# A nanobody against a LytTR family regulator from Mangrovimonas

The nanobody covered a largely hydrophobic surface of a LytTR family transcriptional regulator from Mangrovimonas sp., where the N-terminal segment, neighbouring strands and a helix came together, with charged residues along the rim. Every structure and outcome here was computed, with a model's assessment of the interface, rather than an experiment, deciding how each variant ranked.

Target, possibly one domain of the protein: MQIEIKNILYVKSELKYVEIHTVKKKYVLRYSLAELLEIMPNDHFIQVHKSYIVNKNVVDHIGINYLLINGHEIPYSSQRKEALLKAFNFL

Starting nanobody: EVQLVESGGGLVQPGGSLRLSCVGSGRFDSVYRAGWYRQAPGQEPEFLARIELFGPAEYADSVKGRFTISRDLAKSTVYLQMDYLKPEDTAVYYCNARIPSGSTTAWGQGTQVTVSS

Numbering is sequential along each chain, not by an antibody scheme, and all mutations were in the nanobody. Its CDR2 reached a hydrophobic patch around the target's Ile3 and Ile39. CDR1 lay by the target's Arg30 and Tyr31, while Pro100 of CDR3 rested against the target's Tyr31, Glu35 and Ile39.

## The CDR1 edge and the CDR2 tip

The first variant had asparagine in place of Ser30, which only grazed the target's Arg30 and Tyr31. It ranked lower than the starting design. The model could not place it reliably, so the contacts offered no explanation.

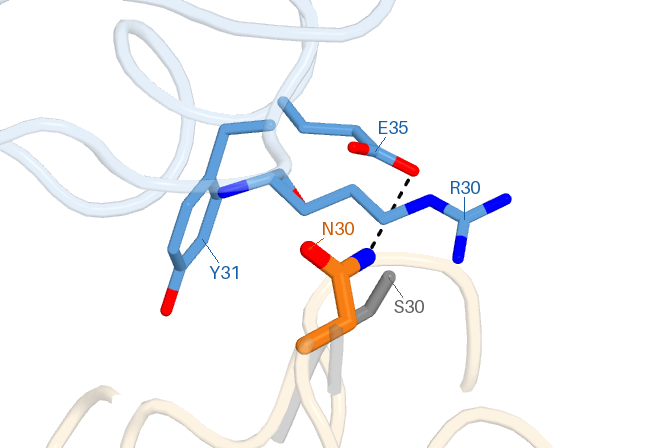
Asparagine in place of Ser30 near the target's Arg30, Tyr31 and Glu35, with the old side chain gray, the new one orange and target residues blue. Here and below, any dashes link polar atoms that lie close in one sampled model; a bond that most other predictions lack is treated as absent in the text.

Next came asparagine in place of Leu53 and leucine in place of Phe54. Leu53 had shared a backbone hydrogen bond with the target's Ile3 and lain against Ile3, Leu29 and Tyr31. Phe54 had nestled among the target's Ile3, Ile5, Ile8, Ile20, Leu36, Ile39, Met40 and Pro41. Predicted affinity decreased sharply, and no dependable pose emerged. A polar amide and a smaller side chain probably covered this greasy surface poorly, though their effects could not be separated.

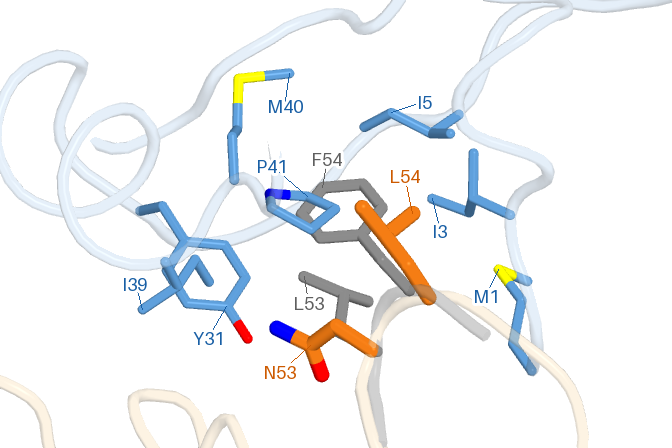
Asn53 and Leu54, overlaid on the earlier pose, near the target's Ile3, Tyr31 and Ile39.

Leucine in place of Pro56 changed a residue that just brushed the target's Gln2. This variant was less likely to bind, by the model, and its position was uncertain. Proline restricts the backbone, so it may have helped shape CDR2.

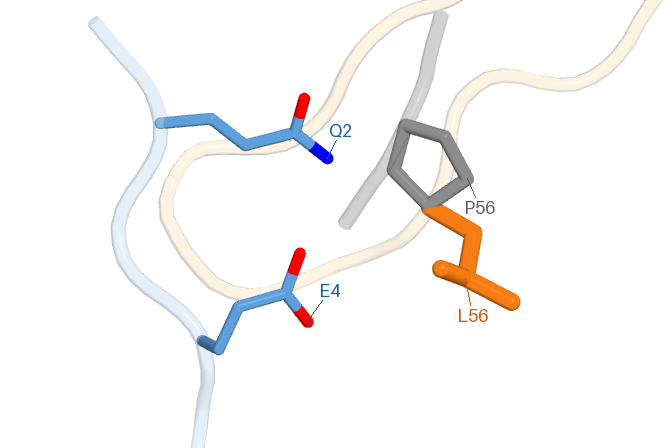
Leucine in place of Pro56 beside the target's Gln2 and Glu4.

Another variant combined aspartate in place of Glu52, which had no consistent contact, with methionine in place of Leu53, the neighbour of the target's Ile3, Leu29 and Tyr31. It ranked lower and lacked a trustworthy pose. Both mutations conserved the chemistry, suggesting that length or shape mattered in this loop.

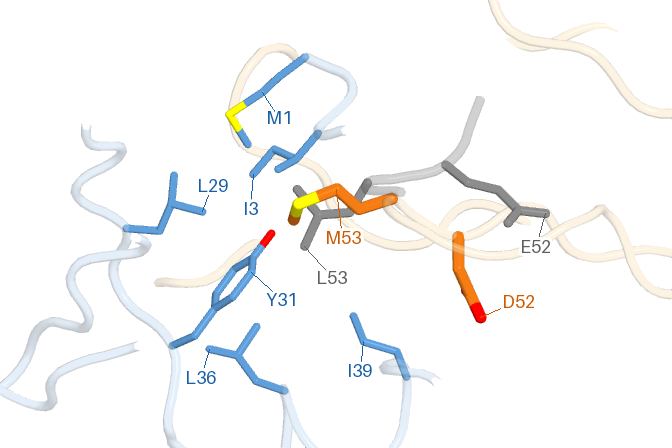
Asp52 and Met53 with the target's Ile3, Leu29 and Tyr31.

## Around the target's Ile39

Isoleucine in place of Tyr32 was paired with leucine in place of Phe54. Both original rings had touched the target's Ile39, with Phe54 reaching across the wider patch. Predicted affinity decreased, and the complex was poorly defined. The smaller aliphatic side chains may have left gaps.

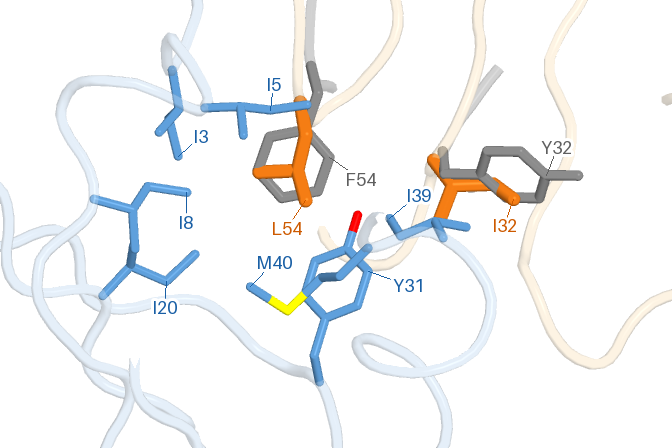
Ile32 and Leu54 near the target's Ile3, Tyr31 and Ile39.

Tyrosine in place of Asp29, which formed a salt bridge with the target's Arg30, came with methionine in place of Tyr32, which leaned on the target's Ile39. The pair ranked lower, without a settled pose. Losing either the complementary charge or the ring at position 32 could have been responsible.

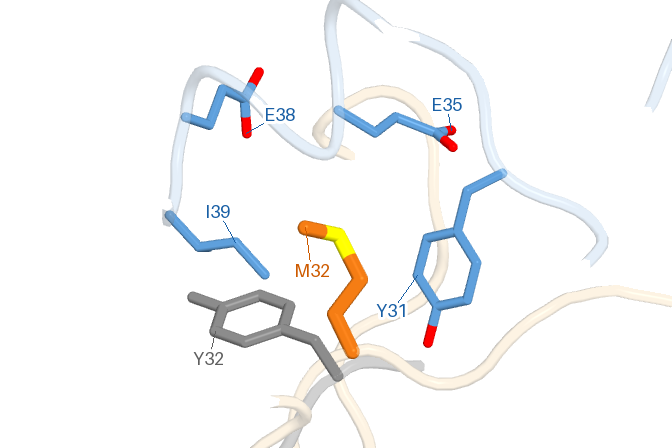
Methionine in place of Tyr32 near the target's Tyr31, Glu35, Glu38 and Ile39.

## CDR2 and the acidic face of the helix

The next variant carried alanine in place of Gly55, whose backbone hydrogen-bonded to the target's Gln2, and glycine in place of Ser101, which skimmed the target's Glu38. Predicted affinity increased, making this the running best. Ala55 kept only a faint contact with Gln2, while the Gly101 backbone gained a hydrogen bond to Glu38. Glycine may have let CDR3 settle against the helix, but alanine could also have steadied CDR2.

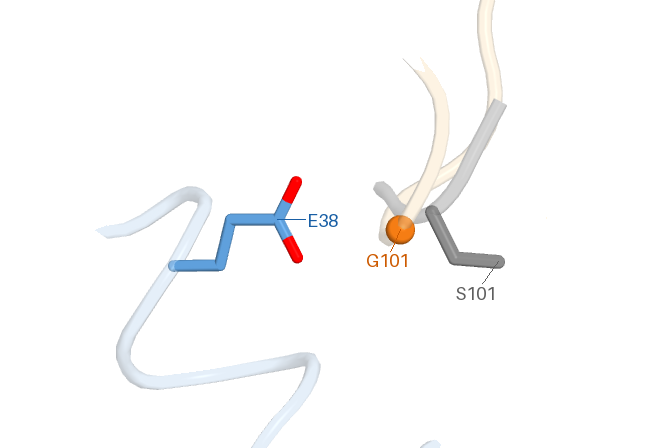
Glycine in place of Ser101 beside the target's Glu38.

On that background came tyrosine in place of Phe54, in the hydrophobic patch, and tyrosine in place of Pro56, lightly touching the target's Gln2. By the model, binding became much less likely, and no reliable pose was found. Burying a hydroxyl among nonpolar residues would be costly, and losing the proline may have added to that.

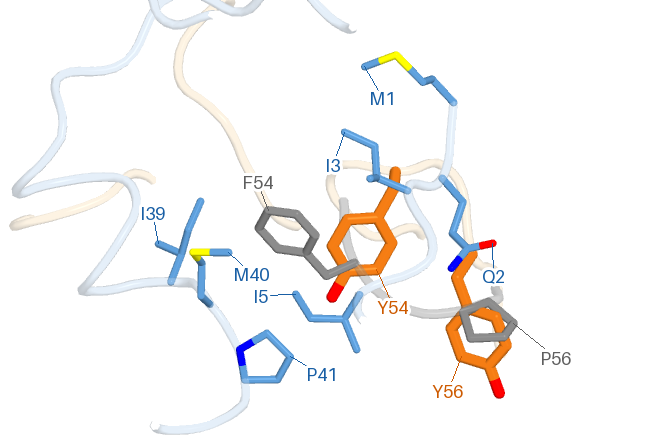
Tyr54 and Tyr56, overlaid on the earlier pose, near the target's Gln2, Ile3 and Ile39.

Arginine in place of Ile99 and aspartate in place of Thr105 altered CDR3 residues that had no lasting contact with the target. The variant ranked higher and became the running best. Arg99 formed a salt bridge with the target's Glu35, while Asp105 made no regular contact. In CDR1, Arg27 lost its own bridge to Glu35, and Ser30 came to rest against the target's Tyr31. A positive charge suited the acidic helix, making arginine the likelier contributor, although it was not tested alone.

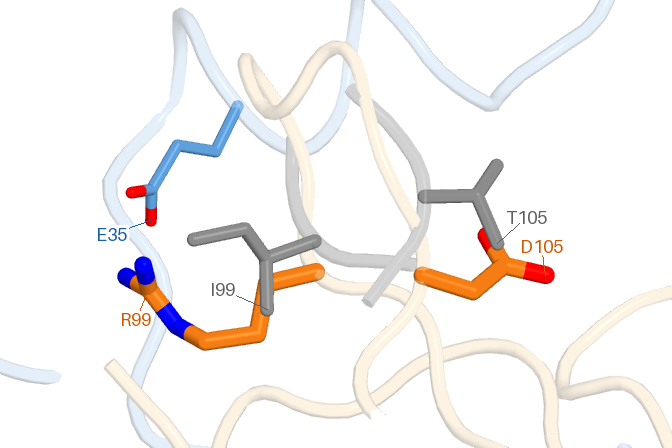
Arg99 and Asp105, shown with the target's Glu35.

Aspartate in place of Glu52, now grazing the target's Met1 and Gln2, accompanied aspartate in place of Gly101, the backbone partner of the target's Glu38. Predicted affinity decreased steeply, with no well-defined complex. Repulsion between Asp101 and the helix glutamates was plausible, though Asp52 had also appeared in an earlier lower-ranked variant.

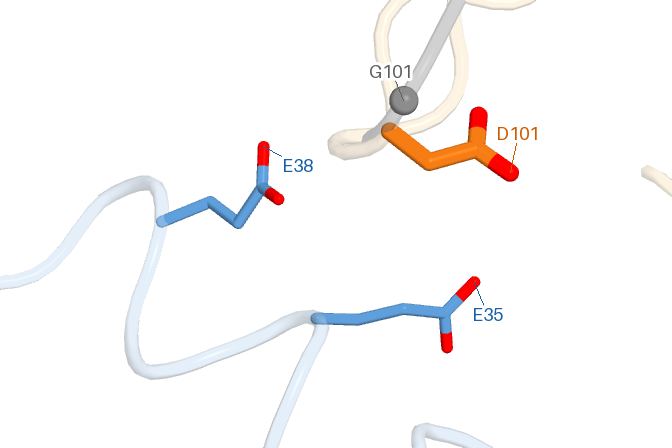
Aspartate in place of Gly101 near the target's Glu35 and Glu38.

## The hydrophobic patch and its rim

Phenylalanine in place of Tyr32, against the target's Ile39, was tried with glycine in place of Pro56, at the edge of the target's Gln2. This variant ranked far lower, and the model could not position it with confidence. Glycine may have loosened CDR2, or the tyrosine hydroxyl had a role the contacts did not reveal.

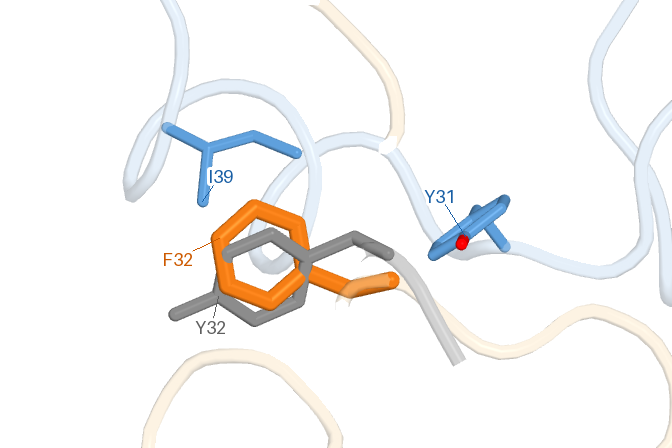
Phenylalanine in place of Tyr32 near the target's Tyr31 and Ile39.

Tyrosine in place of Phe54 returned, this time with serine in place of Ala55. Phe54 had been touching the target's Ile3, Ile5, Ile8, Leu36, Ile39 and Met40, and Ala55 had only brushed its Gln2. The model judged binding far less likely and gave no firm pose. Since Pro56 was intact here, suspicion grew that the patch disfavored a hydroxyl, though serine may have contributed.

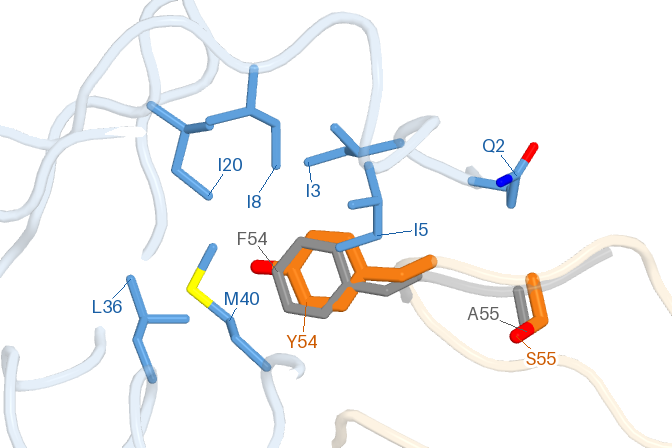
Tyr54 and Ser55, overlaid on the earlier pose, near the target's Gln2, Ile3 and Leu36.

Glycine in place of Phe54 and arginine in place of Pro56 again changed the ring in the patch and the proline by the target's Gln2. A large decrease in predicted affinity followed, and the placement was unreliable. Without a side chain at position 54, the patch was presumably left unfilled.

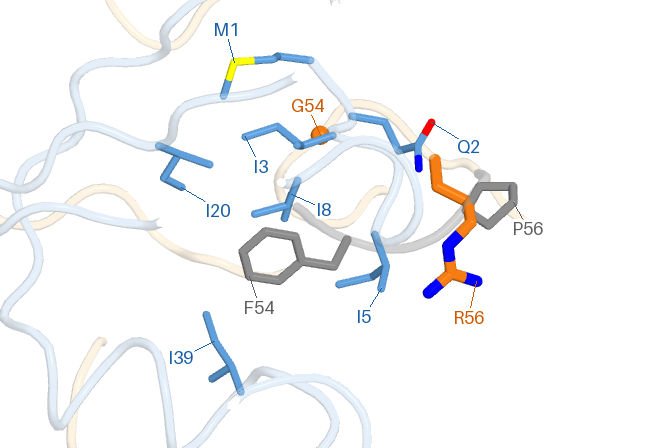
Gly54 and Arg56, overlaid on the earlier pose, near the target's Gln2, Ile3 and Ile39.

The same two contact sites then received tryptophan in place of Phe54 and threonine in place of Pro56. The variant ranked lower. Trp54 nevertheless kept the hydrophobic contacts, reached the target's Pro41 and hydrogen-bonded to the backbone of its Ile39, while Thr56 lay against its Gln2. These added contacts did not explain the ranking; the larger ring or the missing proline may have carried a hidden cost.

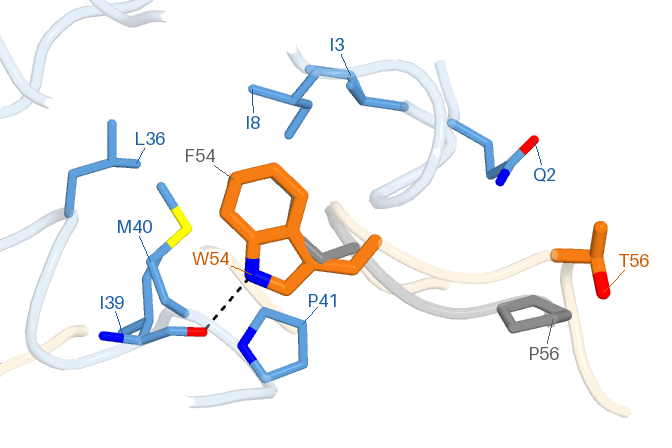
Trp54 and Thr56 with the target's Gln2, Ile39, Met40 and Pro41.

## The target's Tyr31 and its neighbours

Aspartate in place of Ser30 was combined with arginine in place of Leu53. Ser30 had rested on the target's Tyr31 and made a backbone hydrogen bond to it, while Leu53 had touched that ring and the target's Ile3 and Leu29. Binding was much less likely, by the model, and the pose was unresolved. Arginine probably suited the nonpolar site badly, and aspartate may have been repelled by the target's Glu35.

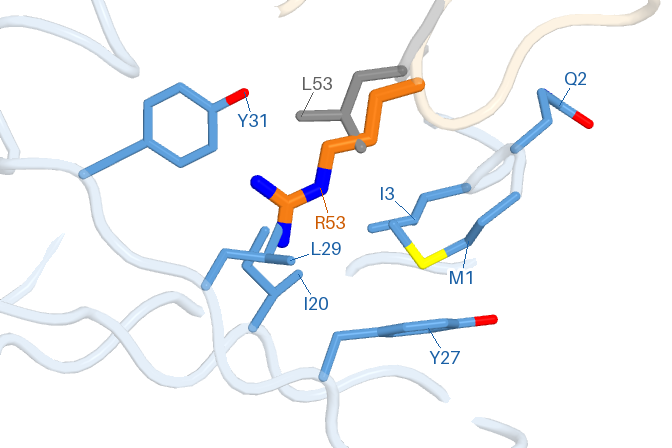
Arginine in place of Leu53, overlaid on the earlier pose, near the target's Ile3, Leu29 and Tyr31.

Isoleucine in place of Arg99 and serine in place of Gly101 restored two starting residues, at sites that had engaged the target's Glu35 and Glu38 respectively. Predicted affinity decreased. Ile99 made no stable contact, Arg27 regained its bridge to Glu35, and Ser30 no longer packed against the target's Tyr31. Ser101 kept the backbone hydrogen bond to Glu38 and added another, so that bond did not require glycine. The loss of arginine seemed the likelier cause, though it was not isolated.

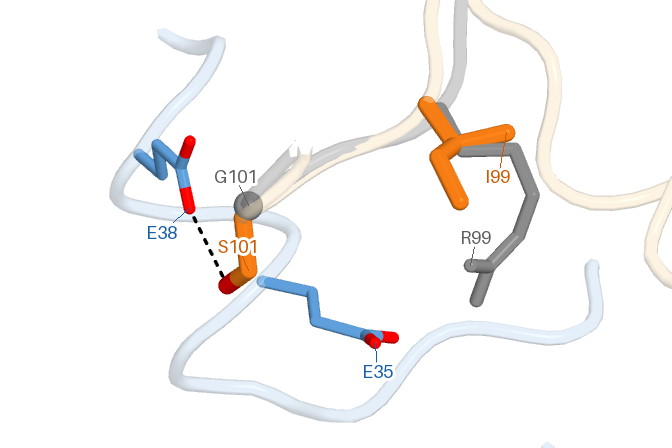
Ile99 and Ser101 near the target's Glu35 and Glu38.

Glycine in place of Asp29, which lay against the target's Arg30 in a salt bridge, was paired with phenylalanine in place of Tyr32, beside the target's Ile39. The result ranked far lower, with no credible pose. The missing charge was one possible cause, but both variants containing Phe32 had fallen steeply, which also implicated the lost hydroxyl.

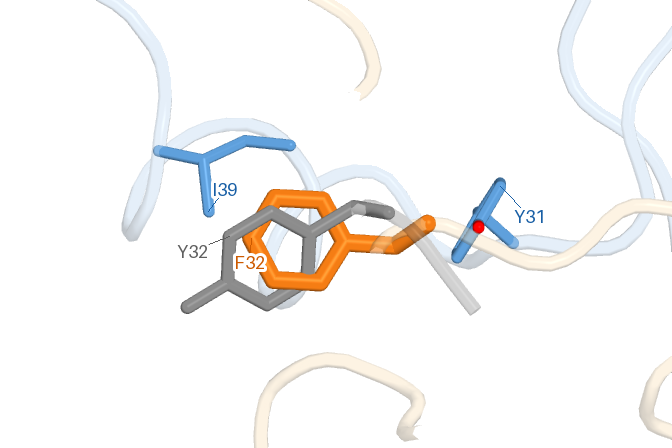
Phenylalanine in place of Tyr32 beside the target's Tyr31 and Ile39.

Asparagine in place of Ser30 was then tried on the running best, where the serine packed against the target's Tyr31 and hydrogen-bonded to it through the backbone. Predicted affinity increased, and the mutation was kept. Asn30 preserved both contacts and added a hydrogen bond to the target's Glu35, while Arg99 lost its salt bridge to that glutamate. The same mutation had ranked lower in the starting design, so the intervening changes may have positioned CDR1 for the longer amide to reach Glu35.

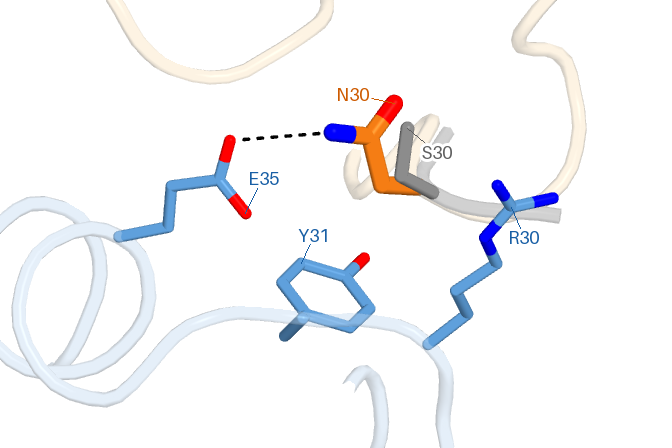
Asparagine in place of Ser30 with the target's Arg30, Tyr31 and Glu35.

## What this target wants from a binder

That variant was the overall best, carrying Asn30, Ala55, Arg99, Gly101 and Asp105. It ranked far higher than the start, and its predicted interface was moderately confident.

Final nanobody: EVQLVESGGGLVQPGGSLRLSCVGSGRFDNVYRAGWYRQAPGQEPEFLARIELFAPAEYADSVKGRFTISRDLAKSTVYLQMDYLKPEDTAVYYCNARRPGGSTDAWGQGTQVTVSS

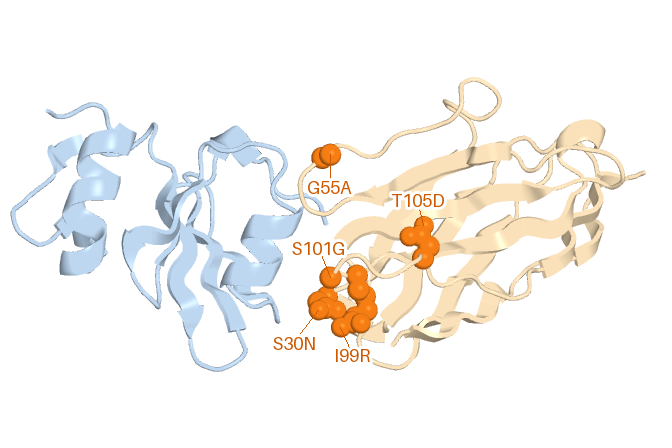
The whole final complex, with the target pale blue, the binder pale orange and side chains differing from the start as orange spheres.

The predictions favored a nonpolar CDR2 tip, with Phe54 filling the patch between the target's Ile3 and Ile39, Leu53 covering its Leu29 and Tyr31, and Pro56 retained behind them. In CDR1 they favored acidic Asp29 opposite the target's Arg30, Tyr32 against its Tyr31 and Ile39, and, once the other mutations were present, a neutral amide at position 30 reaching its Glu35.

Along the helix, the preferred CDR3 kept Pro100 against the target's Tyr31, Glu35 and Ile39 and offered the backbones of Gly101 and Gly102 to its Glu38. Arg99 accompanied a gain, although its salt bridge did not persist.

The predictions argued against polar or resized side chains at positions 53 and 54, replacing Asp29, Tyr32 or Pro56, and putting acidic residues near the helix glutamates. Most of these lessons came from paired mutations, so they were firmer for each region than for any single residue.